The target was a DUF6894 domain-containing protein from Sphingopyxis.

Target sequence: MPRFFFHLFDGAEEIDAQGSELDDDASALREAIRFGGGLLRDDPDMLVRDQGLRINVTDESGELNCALIVQIVDAKWRPPPGG

Starting nanobody (VHH), numbered sequentially along the chain: EVQLVESGGGLVQAGGSLRLFCAASGFTSRHYLDAWLRQAPGKRREWVADITNHGSTNYADSVKDRFTISRDNAKNTVSLQMNSLKPEDTAIYFCARRPLTPRSYIYGDRGEPYYWGQGTQVTVSS

The predicted pose of the binder on its target:
Amino acid sequence: MPRFFFHLFDGAEEIDAQGSELDDDASALREAIRFGGGLLRDDPDMLVRDQGLRINVTDESGELNCALIVQIVDAKWRPPPGG
Amino acid sequence: EVQLVESGGGLVQAGGSLRLFCAASGFTSRHYLDAWLRQAPGKRREWVADITNHGSTNYADSVKDRFTISRDNAKNTVSLQMNSLKPEDTAIYFCARRPLTPRSYIYGDRGEPYYWGQGTQVTVSS
Repeated sequence: MPRFFFHLFDGAEEIDAQGSELDDDASALREAIRFGGGLLRDDPDMLVRDQGLRINVTDESGELNCALIVQIVDAKWRPPPGG
Repeated sequence: EVQLVESGGGLVQAGGSLRLFCAASGFTSRHYLDAWLRQAPGKRREWVADITNHGSTNYADSVKDRFTISRDNAKNTVSLQMNSLKPEDTAIYFCARRPLTPRSYIYGDRGEPYYWGQGTQVTVSS
């Protein structure tokens, strides 16, 4: 099975040296979503405190397979420009 | 540089209590798992308890209801309150830290930590 590595960025890079054996790229994406979702569920203030959440998924060669990025946009209401 | 330093070990009679402390310094990561492990003479290192940076805890069955892991984020310390101690709890206790990954966070994998303290001896006399 391919091995994927899930690197968490929270102001400094936190390297996943162990990795996980998963069936394919779709499984790795689903795992990143489960991982990020669990973190957000258990610590809902992290997005505000840590300026978002980024999980980079790499293969054994270190090449980026996909990334999960979650941000809160603090947008005060105002009319859009031009329209 | 990053450091984990244990303290609080010592000699205590069976049925007694002891509190271990682990001071972390130099770390910039905000998402991690801190653990206590122990190694008794002639035995393999054994996981005891862990706690995430946001407070989720897990315990080995052998210490459940007797030991309590906790953290003080303001002091960047992790502690292990050990009650009702038994001679079989005699071991060197190590504090360890590893990043949160799917293996450690979702599946509770007790693989090798990335960082270790020097260990502190706990001896429980009968």

All structures and changes in binding described here were computed predictions, not measurements.

## Candidate 1

The binder mutations Arg30→Asn in CDR1 and Asn53→His in CDR2 left predicted binding essentially unchanged. Arg30 had formed a salt bridge with target Asp50, whereas Asn30 hydrogen-bonded through its backbone to target Asp10. Position 53 stayed at the fringe of the interface. New hydrogen bonds from binder Ser29 and Tyr32 may have offset the lost ion pair. The starting design remained the parent sequence.

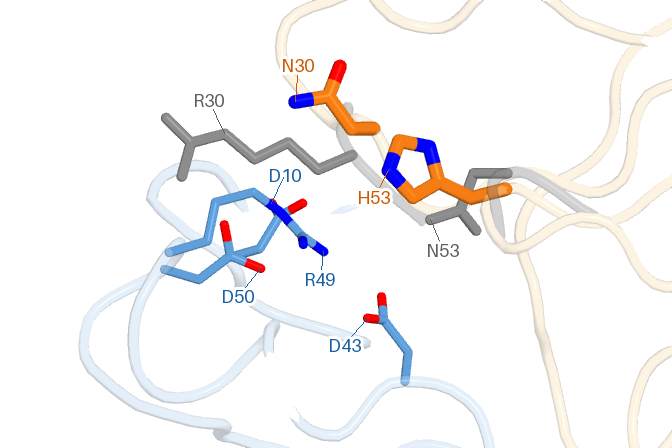
Arg30→Asn and Asn53→His, with old side chains in gray, new ones in orange, and target Asp10, Asp43, Arg49 and Asp50 in blue. Here and below, any dashes link polar atoms that lie close in one sampled model; only those that persist from model to model count as bonds in the text.

## Candidate 2

Combining Arg98→Asn and Tyr105→Gln in CDR3 reduced predicted binding. Arg98 had hydrogen-bonded to target Gln18. Tyr105 had lain against Phe35, Gly38 and Leu39 of a target helix, with hydrogen bonds to Asp42 and the Gly38 backbone. Neither smaller amide kept a steady contact, and the binder shifted. Losing the aromatic ring was a plausible cause, although the two effects could not be separated.

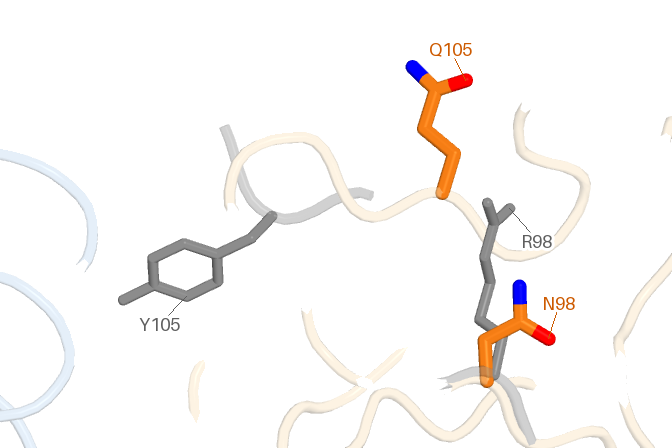
Tyr105→Gln and Arg98→Asn, with the parent binder superimposed on the candidate's pose.

## Candidate 3

With Tyr114→Asp in CDR3, predicted binding stayed about the same. The tyrosine had rested on target Ala17 and hydrogen-bonded to its backbone, while the aspartate made no lasting contact. Binder Arg30 gained a hydrogen bond to the backbone of target Asp10. The tyrosine's contacts appeared to be either minor or readily compensated.

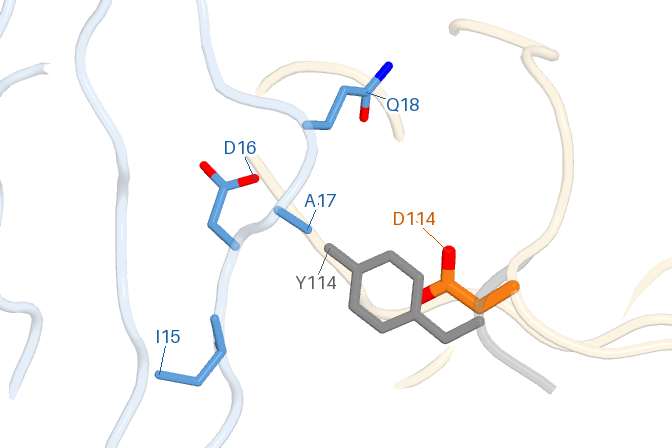
Tyr114→Asp beside target Ile15, Asp16, Ala17 and Gln18.

## Candidate 4

The CDR3 mutation Thr101→Arg greatly reduced predicted binding. Threonine had sat against target Asp16, but the candidate could not be placed reliably on the target. Although an arginine near an aspartate might suggest a salt bridge, the long side chain may simply have lacked room.

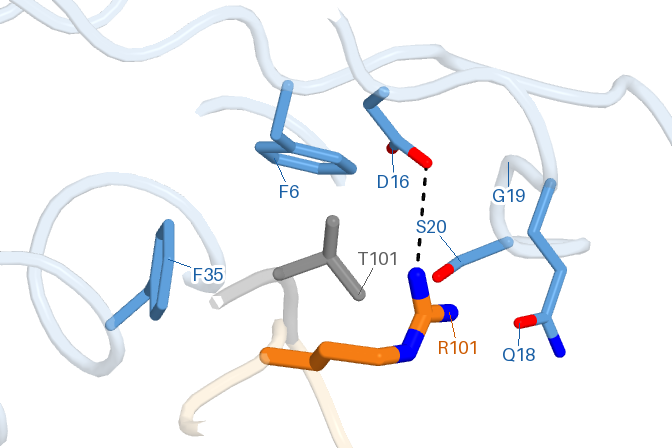
Thr101→Arg with target Phe6, Asp16, Gln18, Ser20 and Phe35.

## Candidate 5

Predicted binding was reduced by Asp109→Gln together with Tyr114→Ile, both in CDR3. Position 109 lost its hydrogen bond to target Gln18, and position 114 lost its hold on target Ala17. New CDR1 contacts did not make up the difference. Since Tyr114 had already proved replaceable, suspicion fell on position 109, though a penalty specific to isoleucine remained possible.

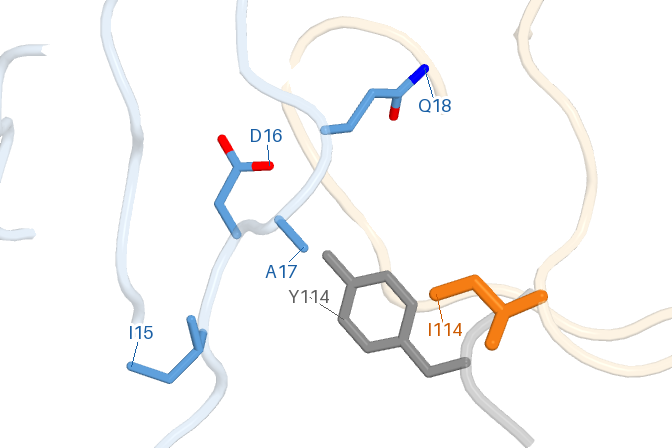
Tyr114→Ile beside the target segment from Ile15 to Gln18.

## Candidate 6

Thr101→Ile in CDR3 caused a large reduction in predicted binding. The parent's threonine had touched target Asp16, but no dependable arrangement emerged for the new complex. Isoleucine preserves threonine's branching while exchanging its hydroxyl for a larger hydrocarbon group, so the result suggested a need for small size, polarity or both.

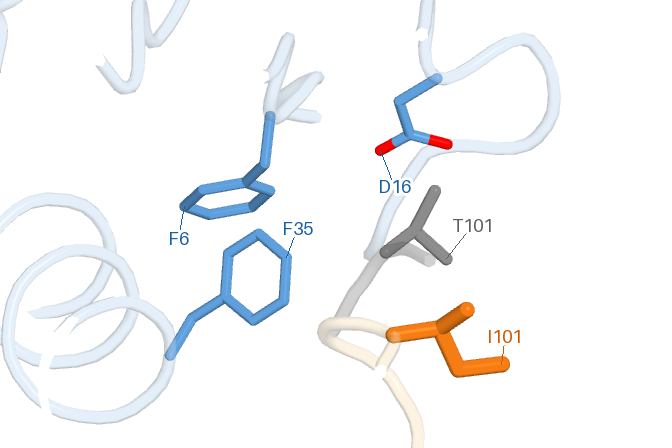
Thr101→Ile among target Phe6, Asp16 and Phe35.

## Candidate 7

Tyr114→Gly in CDR3 made no appreciable difference to predicted binding. The contacts with target Ala17 disappeared, as did those of binder Arg98 with target Gln18 and binder Leu100 with target Phe35. Meanwhile, binder Ser29, Arg30 and His54 gained hydrogen bonds. The interface apparently could adjust to having no side chain at position 114.

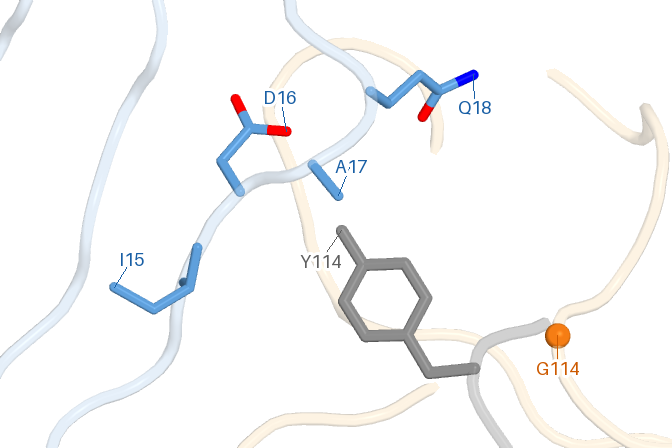
Tyr114→Gly alongside target Ile15, Asp16, Ala17 and Gln18.

## Candidate 8

His31→Asn in CDR1 and Ile106→Leu in CDR3 together improved predicted binding. Asn31 kept histidine's hydrogen bond to target Asp10 and its contact with Leu8, but no longer lay against Asp10 or Met46. Leu106 touched target Arg34 and Phe35, as isoleucine had, and binder Arg30 gained a hydrogen bond to the target Asp10 backbone. A more compact polar group or a differently branched hydrocarbon may have fitted better, but neither was tested alone. Both mutations entered the parent sequence.

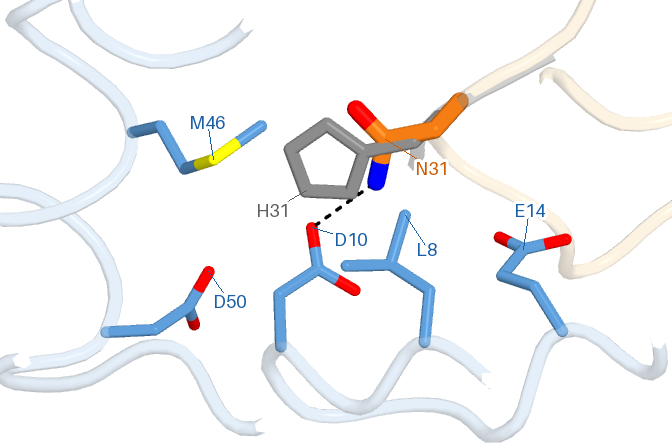
His31→Asn with target Leu8, Asp10, Glu14, Met46 and Asp50.

## Candidate 9

Pairing Ser29→Asp in CDR1 with Arg103→Gly in CDR3 reduced predicted binding. Ser29 had only grazed target Glu14. Arg103, despite lying near the target's positive Arg3, had rested along target Gln18 and Ser20 and hydrogen-bonded to the Gly19 backbone. Neither replacement held a steady contact, and the binder moved, rearranging its CDR1 interactions. Removing the arginine may have released an anchor, while Asp29 may have been repelled by target Glu14.

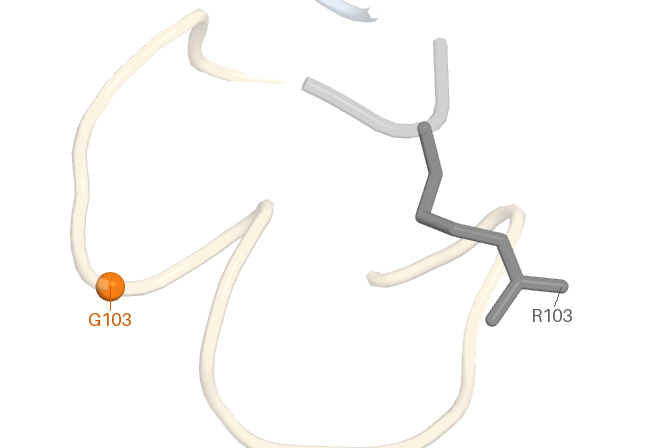
Arg103→Gly, with the parent binder overlaid on the candidate's pose.

## Candidate 10

Predicted binding was effectively unchanged after Tyr105→Phe and Tyr114→Ser in CDR3. Phe105 still covered target Phe35, Gly38 and Leu39, although the hydrogen bonds to Asp42 and the Gly38 backbone were gone. Ser114 gave up the contacts with target Ile15 and Ala17. At position 105, the ring therefore seemed to matter more than the hydroxyl. The parent sequence kept both tyrosines.

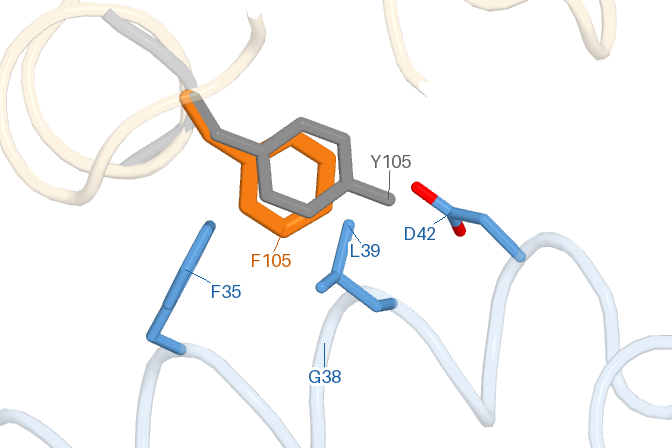
Tyr105→Phe against target Phe35, Gly38, Leu39 and Asp42.

## Candidate 11

The CDR3 pair Tyr105→Ile and Tyr107→Phe sharply reduced predicted binding. In the parent, Tyr105 had covered the target helix around Gly38, and Tyr107 had hydrogen-bonded to target Glu31 and Arg34. The candidate's placement was too uncertain to assign contacts. Isoleucine lacks a flat aromatic face and phenylalanine lacks a hydroxyl, so either or both could have loosened the hold on this helix.

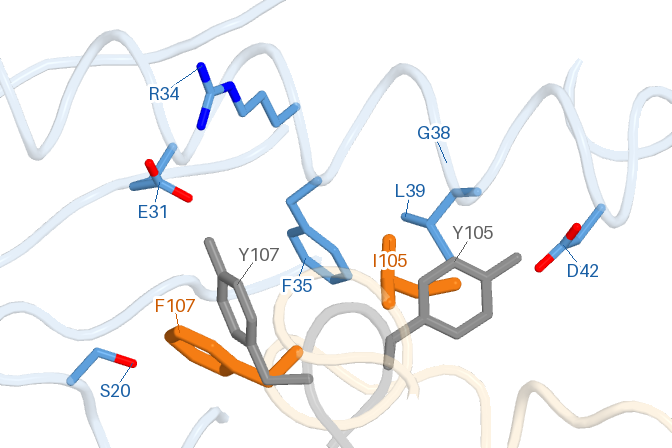
Tyr105→Ile and Tyr107→Phe with target Glu31, Arg34, Phe35, Gly38, Leu39 and Asp42.

## Candidate 12

On its own, Arg103→Thr in CDR3 reduced predicted binding. Threonine merely brushed target Gln18 and Ser20 and lost the hydrogen bond to the Gly19 backbone. The binder shifted, and its Arg30 lost contacts with target Asp10 and Asp50. Taken with the earlier glycine, this suggested that arginine's reach and hydrogen bonding outweighed any repulsion from target Arg3.

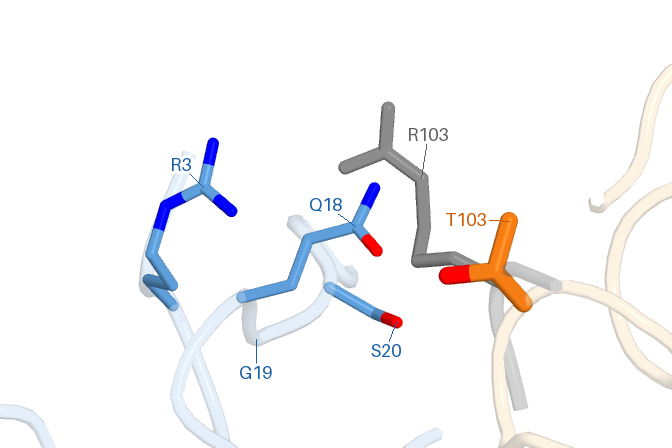
Arg103→Thr near target Arg3, Gln18, Gly19 and Ser20.

## Candidate 13

Predicted binding improved with Ser56→Arg in CDR2 and Tyr107→His in CDR3. Ser56 had made no steady contact, whereas Arg56 just reached target Asp42. His107 retained tyrosine's hydrogen bond and close contact with target Glu31 but dropped the hydrogen bond to Arg34. Added positive charge near an acidic patch may have helped, though these modest contact changes did not establish which mutation mattered. Both were carried into the parent sequence.

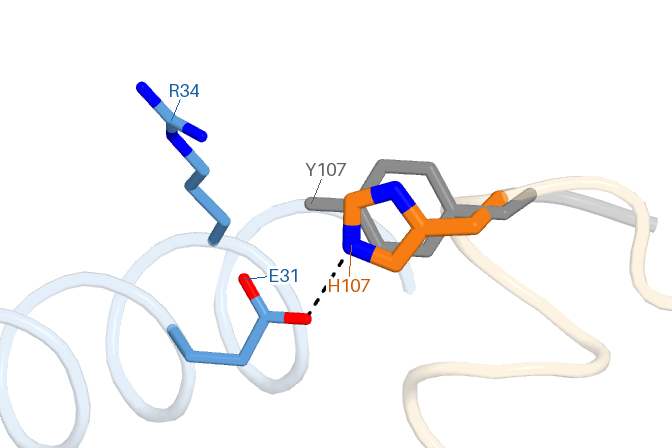
Tyr107→His beside target Glu31 and Arg34.

## Candidate 14

Introducing Pro102→Trp and Tyr105→Trp into CDR3 greatly reduced predicted binding. Trp102 kept proline's contacts with target Phe6, Glu31 and Phe35 and added a hydrogen bond to Ser20. Trp105 touched target Arg34, Phe35 and Gly38, but lost Leu39 and the tyrosine's hydrogen bonds. The whole binder shifted, possibly to accommodate the larger rings. Aromatic character and new local contacts were evidently not enough.

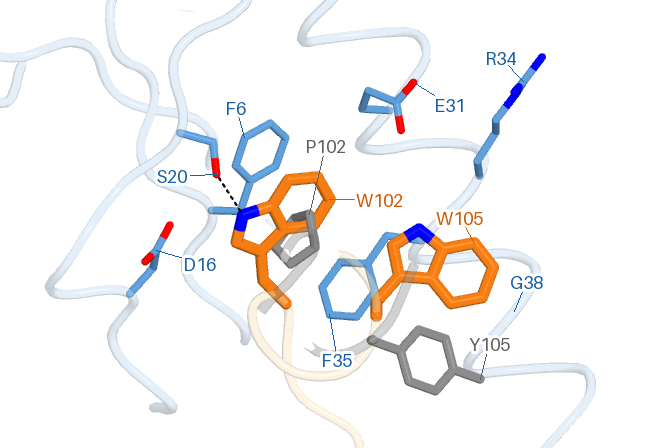
Pro102→Trp and Tyr105→Trp with target Phe6, Ser20, Glu31, Arg34, Phe35 and Gly38.

## Candidate 15

The single CDR3 mutation Gly108→Pro improved predicted binding. Neither residue touched the target steadily, so the effect was presumably indirect: proline restricts the backbone and may have held the loop in a favorable shape. Binder Arg103 gained a salt bridge with target Asp16. Binder Arg30 exchanged its hydrogen bond to the target Asp10 backbone for a salt bridge with that residue and a hydrogen bond to the Ala12 backbone. Binder Asn31 and Arg98 lost contacts with target Leu8 and Gln18, respectively. Pro108 joined the parent sequence.

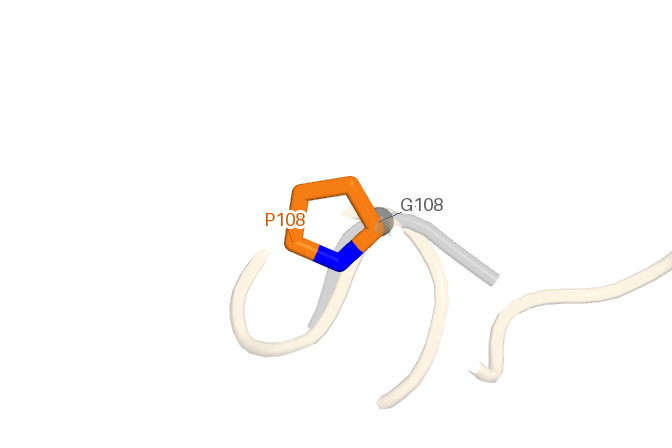
Gly108→Pro in the binder, with no target residue near enough to be drawn.

## Candidate 16

Thr101→Asp and the reversion His107→Tyr, both in CDR3, left predicted binding much reduced. Position 101 only skimmed target Phe35 before and after. Tyr107 leaned on target Arg34 in place of histidine's hydrogen bond to Glu31, and contacts changed across all three binding loops. Because earlier parents had tolerated Tyr107, aspartate was the likelier cause, perhaps through repulsion from target Asp16, but the pairing left this unproven.

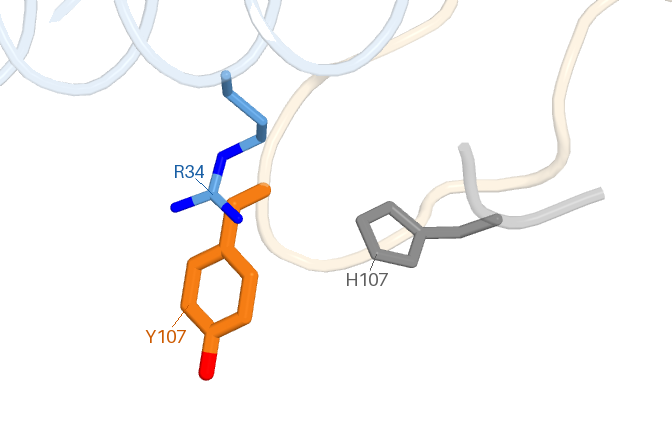
His107→Tyr beside target Arg34, with the parent binder superimposed on the candidate's pose.

## Candidate 17

With His54→Glu in CDR2 and Tyr105→Val in CDR3, predicted binding was severely reduced. His54 had hydrogen-bonded to target Asp43 and touched Met46, while Tyr105 had spanned the target helix from Phe35 to Asp42. The candidate yielded no trustworthy model of the complex. Glutamate would bring negative charge to an acidic patch, and valine would cover less helix than a ring, so both were plausible liabilities.

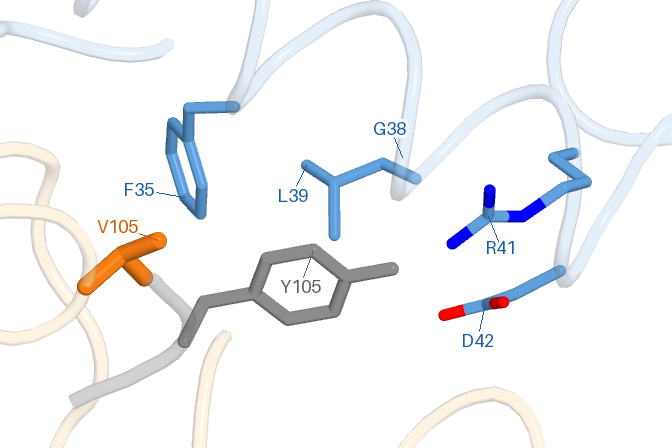
Tyr105→Val with target Phe35, Gly38, Leu39, Arg41 and Asp42, shown with the candidate laid onto the parent's pose.

## Candidate 18

The reversions Asn31→His in CDR1 and Arg56→Ser in CDR2 strongly reduced predicted binding. His31 still hydrogen-bonded to target Asp10 and Glu14 and regained contact with Leu8, but lacked the bond from asparagine's backbone to Glu14. Ser56 scarcely reached target Asp42, against which arginine had rested. Binder Arg30, Arg103 and Tyr105 also lost contacts. At least one of Asn31 and Arg56 thus appeared to support the wider interface, and both were retained.

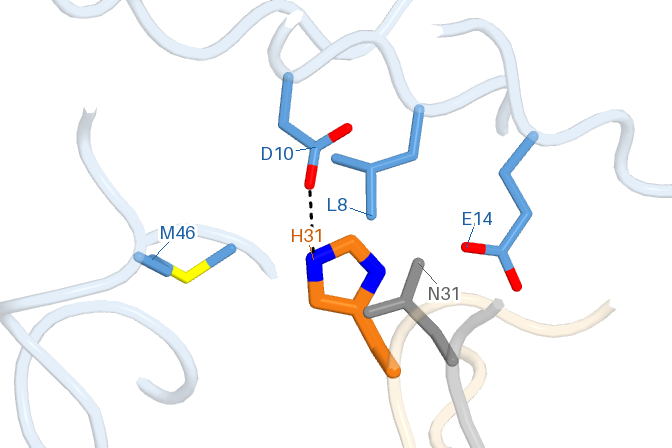
Asn31→His with target Leu8, Asp10, Glu14 and Met46.

## What the predictions favored

Candidate 15 was the best design overall, carrying His31→Asn, Ser56→Arg, Ile106→Leu, Tyr107→His and Gly108→Pro. Its predicted binding was greatly improved over the start, and its interface was modelled with confidence.

Final sequence: EVQLVESGGGLVQAGGSLRLFCAASGFTSRNYLDAWLRQAPGKRREWVADITNHGRTNYADSVKDRFTISRDNAKNTVSLQMNSLKPEDTAIYFCARRPLTPRSYLHPDRGEPYYWGQGTQVTVSS

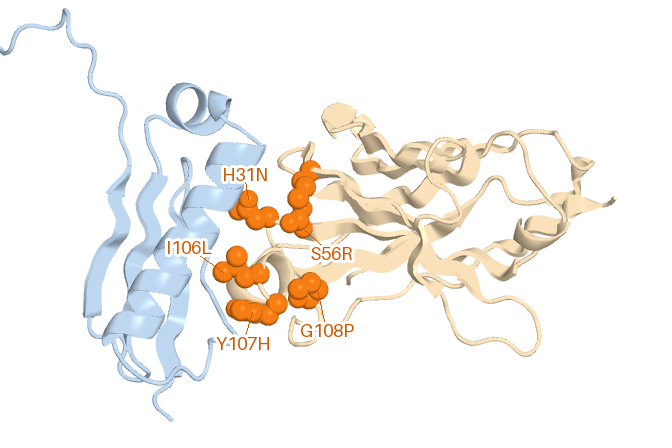
The final complex, with the target in pale blue, the binder in pale orange and side chains that differ from the start as orange spheres.

The predictions favored a CDR3 fitted closely around target Phe35, using Pro102, Leu106 and a tyrosine or phenylalanine ring at 105. Polar contacts flanked this core: binder His107 hydrogen-bonded to target Glu31, and the long, positive Arg103 engaged the target loop from Asp16 to Ser20. Small, neutral Thr101 outperformed every replacement tried, and Pro108 helped without a steady contact of its own.

The target's acidic patches were best met by hydrogen-bond donors and positive charge. Binder Ser29, Arg30 and Asn31 faced target Asp10 and Glu14, while binder His54 and Arg56 faced target Asp43 and Asp42. Binder position 114 tolerated aspartate, glycine and serine.

The clearest changes to avoid in the binder were enlarging Thr101 and shortening Arg103. On the less direct evidence of paired mutations, the predictions also disfavored removing the ring at 105, placing tryptophans at 102 and 105, replacing Asp109, and adding negative charge at 29, 54 or 101.